The nanobody covered a patch on dihydrofolate reductase from the Bacteroidota/Chlorobiota group where a helix and a short strand present aromatic side chains, flanked by acidic ones.

Target: MTSLVVAVAENNIIGIQGKLPWRLSDDLKFFKHLTENHVLIMGRKTFESLPKKLPNRVHIIVTRNRKYNLDDDDCFVVSCLDEALDFSKTFFGKQAFVIGGGEIYQQALEKKIVDKIYMTRVKAKPEGDTFFMNTNWDNWQEKSRTSFFKGEKNEFDFDIVELIKK

Starting nanobody: QVQLQESGGGLVQAGGSLRLSCAASAASISNYYVGWYRQAPGKERAAAAAAKNEDNQTAADSVKGRFTISRDNAKNTVYLQMNSLKPEDTAVYYCAAGRLRGPGSLYWGQGTQVTVSS

Numbering is sequential along each chain, not an antibody scheme. At the start, binder Tyr33 in CDR1 lay against target Phe76, Phe87, Thr90 and Phe91. The framework met target Asp86 and Phe92, while CDR3 reached the loop carrying target Asp71 and Asp73. All structures and binding changes here were computed by a model, not measured. Each mutant was built on and compared with the template, meaning the best design up to then.

## Mutant 1

Asp55→Thr/Thr58→Ser, both in CDR2, came out ahead in the prediction and became the template. Position 55 had no stable contact before or after, and Ser58 rested against target Phe92 as the threonine had. These contacts did not explain the gain.

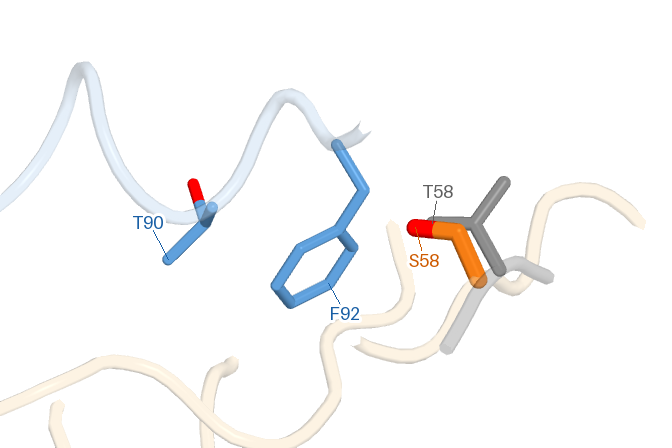
Thr58→Ser beside target Thr90 and Phe92, with the old side chain gray, the new one orange and target residues blue. Here and below, any dashes link polar atoms that lie close in one sampled model; some don't hold up in repeat predictions, and the text doesn't count them.

## Mutant 2

Lys52→Arg/Gly104→Trp was predicted to bind worse and was dropped. Lys52 in CDR2 had only grazed target Asp73, and Gly104 in CDR3 had skimmed target Tyr68, Val77 and Val78. The mutant could not be placed reliably. Tryptophan may have needed more room than the glycine site offered.

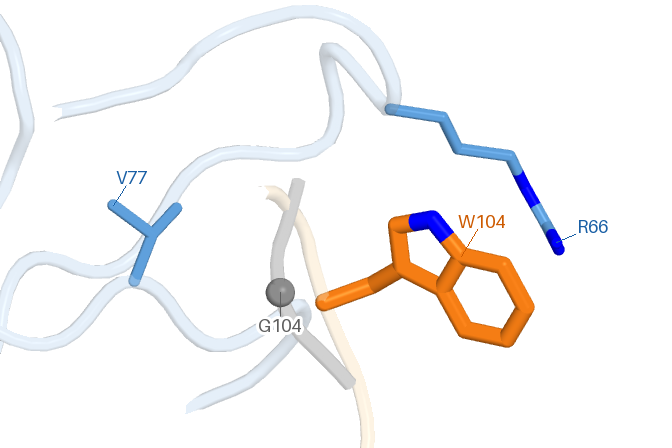
Gly104→Trp with target Arg66 and Val77.

## Mutant 3

Thr55→Asn/Ser58→Thr fell behind in the prediction, so the template stayed. Its binding position was uncertain, although Thr55 had made no lasting contact and threonine at 58 had already lain against target Phe92 in the starting design. The contacts offered no clear cause.

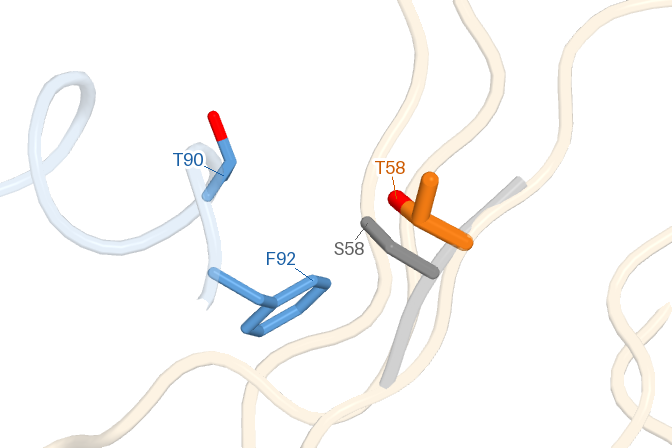
Ser58→Thr near target Thr90 and Phe92.

## Mutant 4

Arg99→Val/Gly104→Trp/Ser105→Phe, all in CDR3, was predicted to bind more weakly and was set aside. The old residues had made only glancing contacts, Arg99 with target Phe76 and Ser105 with a largely polar patch including target Ser79 and Glu83. No dependable complex emerged. As in mutant 2, bulk at 104 was a suspect, though never tested alone.

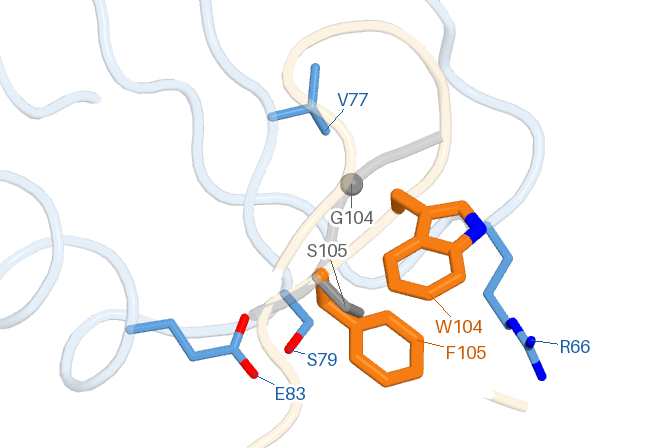
Gly104→Trp/Ser105→Phe with target Arg66, Val77, Ser79 and Glu83.

## Mutant 5

Asn53→Ser/Arg101→Lys/Ser105→Thr was predicted to bind better and became the new template. In CDR3, Lys101 kept the arginine's salt bridges to target Asp71 and Asp73 and added a hydrogen bond to the target's Asp72 backbone, as suits a flexible cation in an acidic loop. Ser53 in CDR2 had no stable contact, and Thr105 only brushed the surface.

Elsewhere, binder Lys52 settled against target Phe87 and hydrogen-bonded to target Thr90, while binder Tyr33 lost its bond to that threonine and binder Leu106 left target Phe87. No single replacement could be credited.

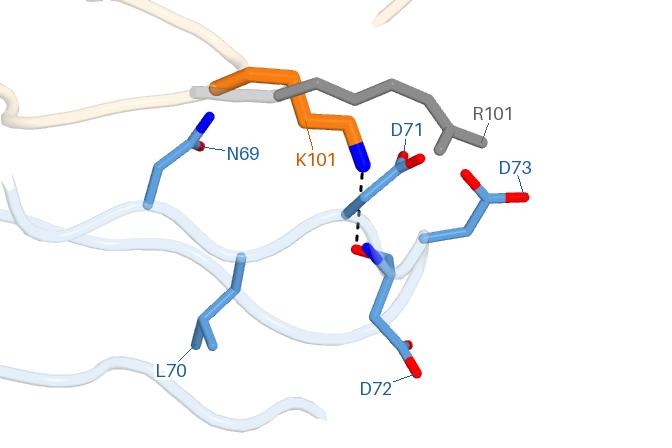
Arg101→Lys beside the target loop from Asn69 to Asp73.

## Mutant 6

Lys52→Ala/Leu100→Val came out far behind in the prediction and was discarded. Leu100 in CDR3 had hardly reached target Phe76, but Lys52 had lain along target Phe87 and Phe91 while hydrogen-bonding to target Thr90. Alanine lacks both the reach and the amine, which may explain why no reliable arrangement was found.

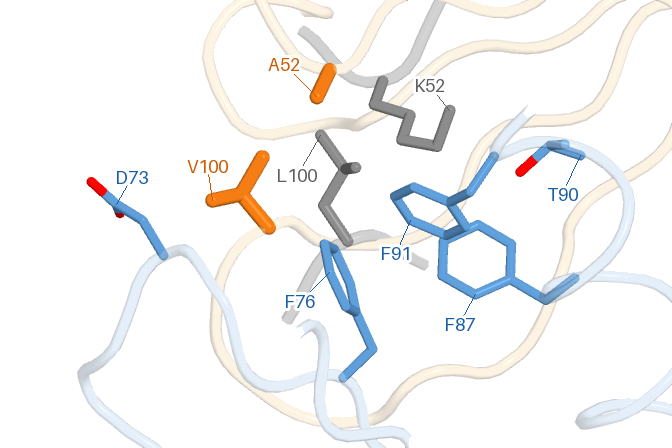
Lys52→Ala/Leu100→Val with target Asp73, Phe76, Phe87, Thr90 and Phe91.

## Mutant 7

Lys52→Arg/Pro103→Gly/Thr105→Asp was predicted to bind worse and was not kept. Arg52 still met the target's aromatics and bonded to its Thr90 side chain, but no longer to that backbone. In CDR3, Gly103 merely grazed target Arg66, where proline had packed.

Asp105 gained a salt bridge to target Arg66 and a hydrogen bond to target Ser79, but sat near the like charge of target Glu83. Binder Lys101 also lost its bridge to target Asp73. Together, these costs apparently outweighed the new bonds.

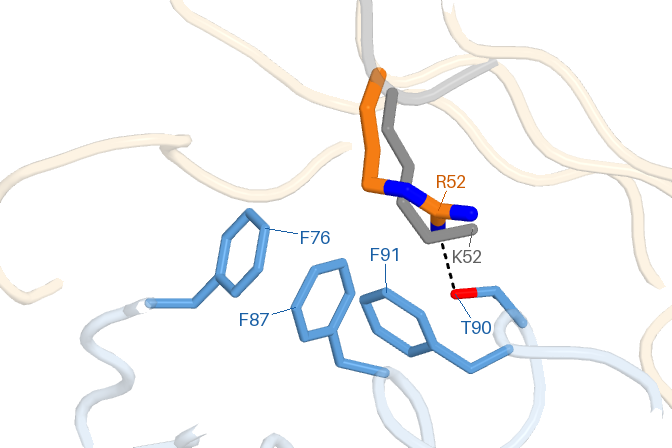
Lys52→Arg among target Phe76, Phe87, Thr90 and Phe91.

## Mutant 8

Tyr33→Pro/Thr105→Ile was predicted to bind much more weakly, leaving the template unchanged. The model could not settle on a complex. Proline removed the ring that had met target Phe87 and may have distorted CDR1, while isoleucine put a nonpolar group near target Ser79 and Glu83.

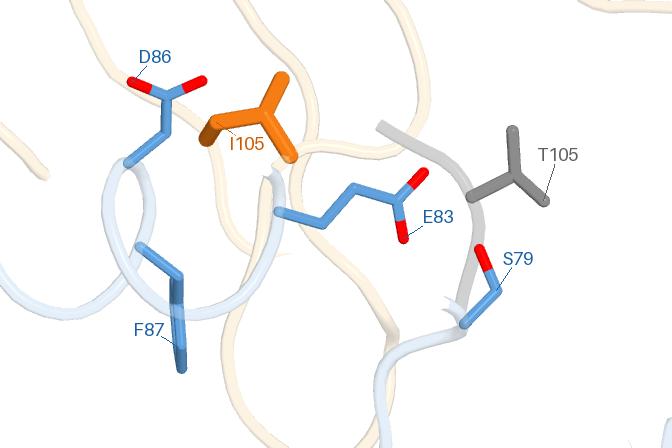
Thr105→Ile, laid onto the earlier design's pose, with target Ser79, Glu83, Asp86 and Phe87.

## Mutant 9

Tyr33→Leu/Lys52→Glu finished far behind in the prediction and was dropped. Both original residues had touched target Phe87, and the mutant had no trustworthy placement. Glutamate probably suited the target's aromatic patch and nearby acidic loop poorly, and leucine offered less surface than tyrosine.

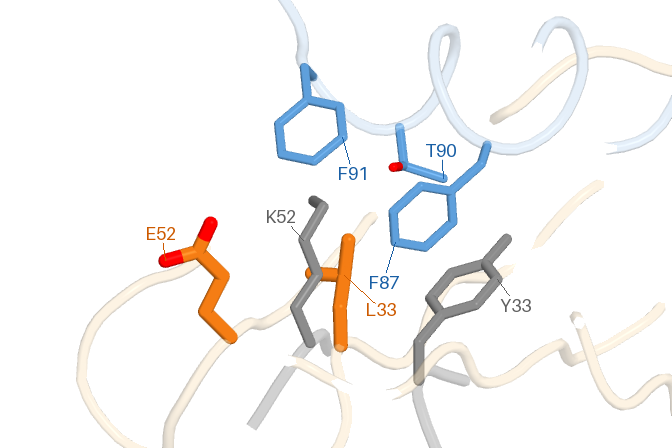
Tyr33→Leu/Lys52→Glu with target Phe87, Thr90 and Phe91.

## Mutant 10

Tyr33→Arg/Ala50→Gln/Thr105→Val was predicted to bind far worse and was not carried forward. Its position on the target was unresolved. Tyr33 had met target Phe87 and Ala50 in CDR2 had met target Thr90, so long polar side chains may have disrupted that packing. Thr105 had offered little contact to lose.

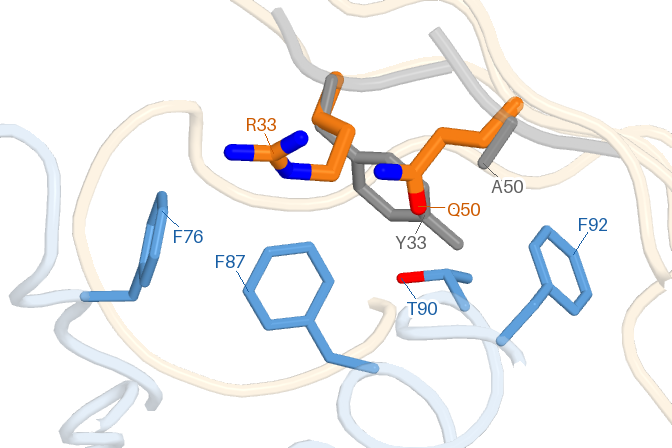
Tyr33→Arg/Ala50→Gln, laid onto the earlier design's pose, with target Phe76, Phe87, Thr90 and Phe92.

## Mutant 11

With Lys52→Val/Lys101→Leu, predicted binding was much weaker, and the template stood. No convincing complex formed in the model. Valine could not reproduce Lys52's hydrogen bonds to target Thr90, nor leucine the salt bridges to target Asp71 and Asp73. Either loss could have been responsible.

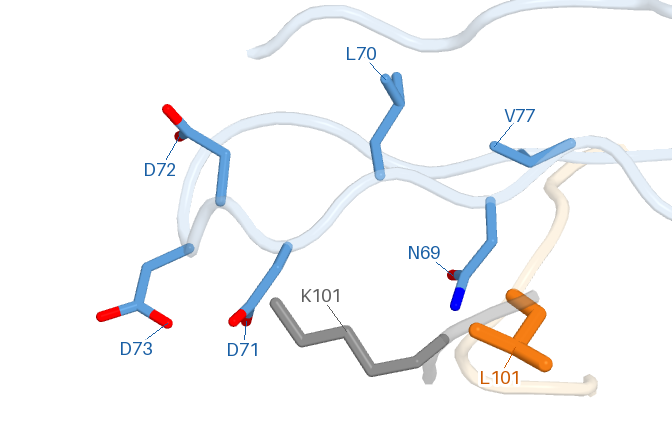
Lys101→Leu, laid onto the earlier design's pose, with target Asn69 through Asp73 and Val77.

## Mutant 12

Ser28→Asp/Gly98→Leu came out far ahead in the prediction and became the template. Position 28 in CDR1 stayed without stable contacts. In CDR3, Gly98 had made none either, but Leu98 nestled against target Phe76, Val78 and Phe87.

Binder Tyr33 regained target Phe76 and hydrogen-bonded to the side chain and backbone of target Thr90, while binder Lys52 gave up those bonds and its contact with target Phe87. Covering this hydrophobic patch was the likeliest source of the gain, although the leucine was not tested alone.

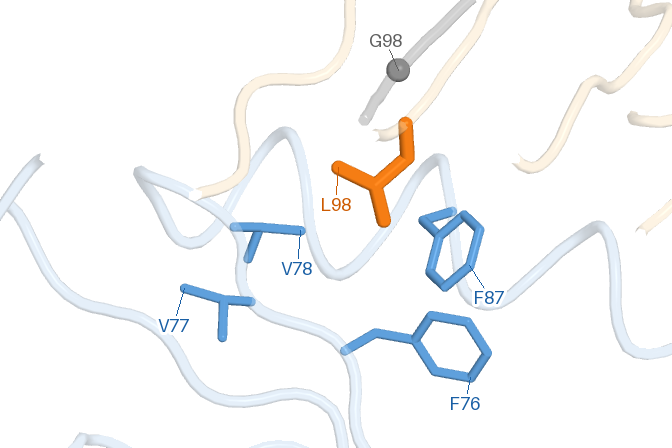
Gly98→Leu with target Phe76, Val77, Val78 and Phe87.

## Mutant 13

Ala59→Thr/Leu98→Phe/Leu106→Phe was predicted to bind far worse and was rejected. Phe98 kept target Val78 and Phe87 but lost Phe76, and binder Tyr33 lost target Phe91 and its bond to the Thr90 backbone. Phe106 in CDR3 added contacts with target Asp86 and Phe87, while position 59 in CDR2 still just brushed target Phe92. The larger rings may have crowded the patch and shifted the tyrosine.

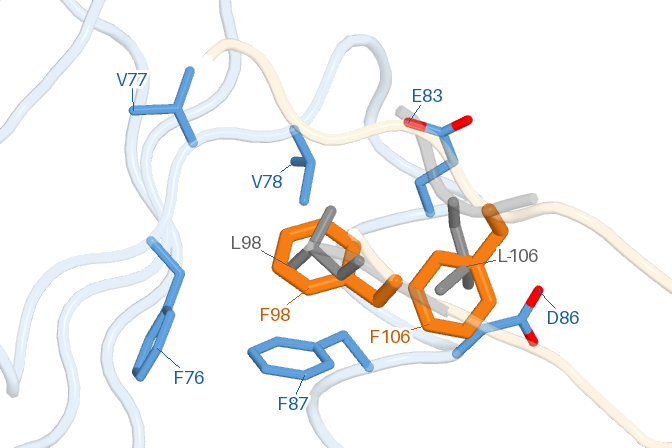
Leu98→Phe/Leu106→Phe with target Phe76, Val78, Glu83, Asp86 and Phe87.

## Mutant 14

Tyr33→Gln/Ser58→Gly/Pro103→Lys landed far behind in the prediction and was dropped. Gln33 kept target Phe87 and a hydrogen bond to target Thr90, but lost the target's Phe76 and Phe91. Gly58 scarcely reached target Phe92. Lys103 retained target Arg66 but not Lys67 or Asn69, and binder Gly102 lost its backbone bond to target Asn69. The losses were spread across the interface, so blame could not be assigned.

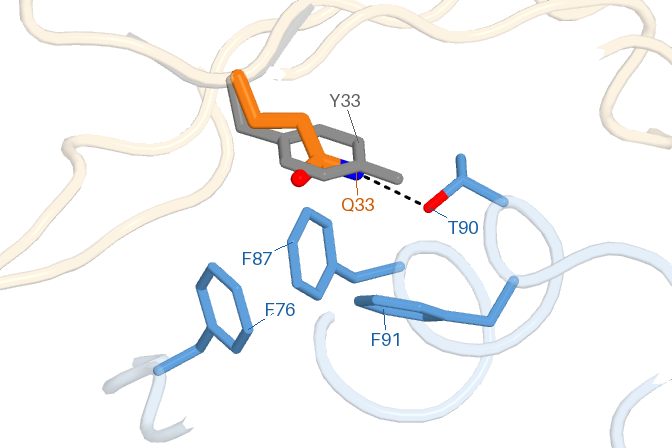
Tyr33→Gln with target Phe76, Phe87, Thr90 and Phe91.

## Mutant 15

Tyr33→Val/Ala50→Tyr was predicted to bind more weakly, so the template remained. Val33 touched only target Phe87 and made no hydrogen bonds. Tyr50 added target Phe87 to the alanine's contact with target Thr90, but a ring there apparently could not substitute for one at 33. Binder Lys101 also lost its bridge to target Asp73.

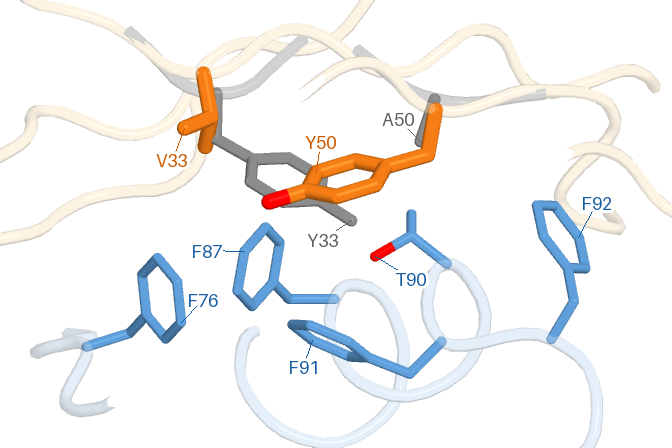
Tyr33→Val/Ala50→Tyr with target Phe76, Phe87, Thr90, Phe91 and Phe92.

## Mutant 16

Lys52→Tyr/Leu106→Pro came out far behind in the prediction and was discarded. Lys52 had bonded to the backbone of target Asp73, and Leu106 had leaned on target Glu83 and bonded to it through its own backbone. Proline has no backbone NH to donate, which may help explain why the mutant could not be placed reliably.

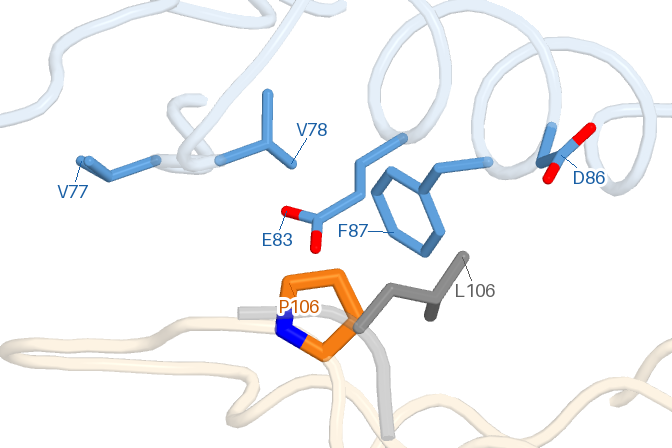
Leu106→Pro with target Val77, Val78, Glu83, Asp86 and Phe87.

## Mutant 17

Tyr33→Trp/Gly102→Glu was predicted to bind worse and was not kept. Trp33 still lay against target Phe87 and Thr90, but lost the hydrogen bonds and the target's Phe76 and Phe91. Glu102 in CDR3 lost the glycine's backbone bond to target Asn69. New hydrogen bonds from binder Thr105 to target Ser79 and Glu83 apparently did not compensate.

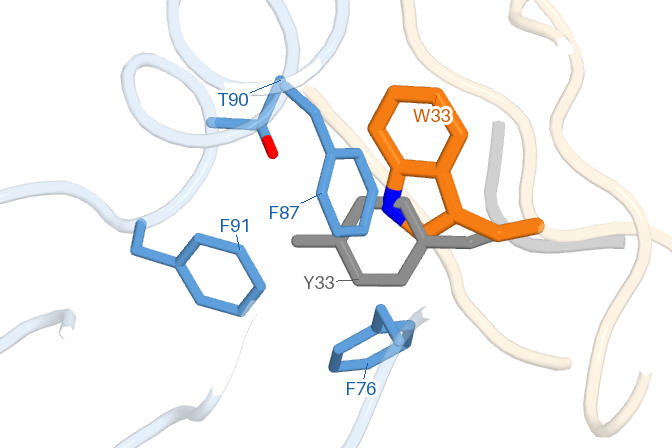
Tyr33→Trp with target Phe76, Phe87, Thr90 and Phe91.

## What the predictions favored

Mutant 12, which retained the replacements from mutants 1 and 5, was the best overall. It had a confidently modelled interface and was predicted to bind far better than the starting nanobody.

Final nanobody: QVQLQESGGGLVQAGGSLRLSCAASAADISNYYVGWYRQAPGKERAAAAAAKSETNQSAADSVKGRFTISRDNAKNTVYLQMNSLKPEDTAVYYCAALRLKGPGTLYWGQGTQVTVSS

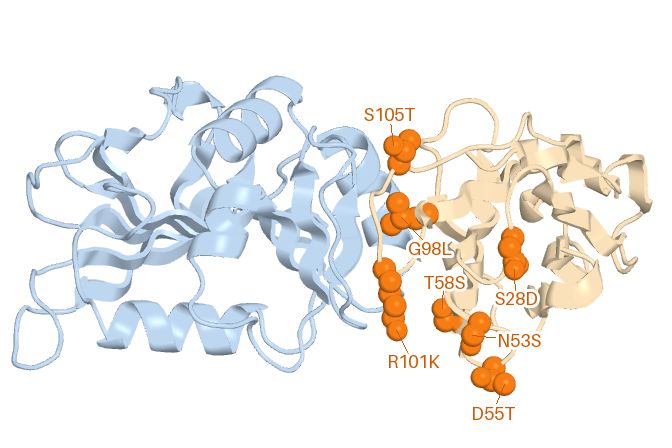
The whole final complex, with the target pale blue, the binder pale orange and side chains that differ from the start as orange spheres.

The predictions favored a hydrophobic center: leucine at binder position 98 against target Phe76, Val78 and Phe87, and tyrosine at 33, spanning the target's aromatics while hydrogen-bonding to its Thr90. At the edge, they favored a positive charge at 101 for target Asp71 and Asp73, and lysine at 52. Binder Gly102 and Pro103 fitted the target's loop from Arg66 to Asn69, and binder Leu106 held target Glu83.

Small residues at binder positions 50 and 58 lay against target Thr90 and Phe92, respectively. The framework's Tyr37, Arg45 and Trp108 gripped target Asp86, but were never varied.

The predictions argued against replacing binder Tyr33 or Lys52, removing the charge at 101, putting tryptophan at 104 or proline at 106, and enlarging Leu98 and Leu106 together. Since every mutant combined replacements, these preferences remained inferences.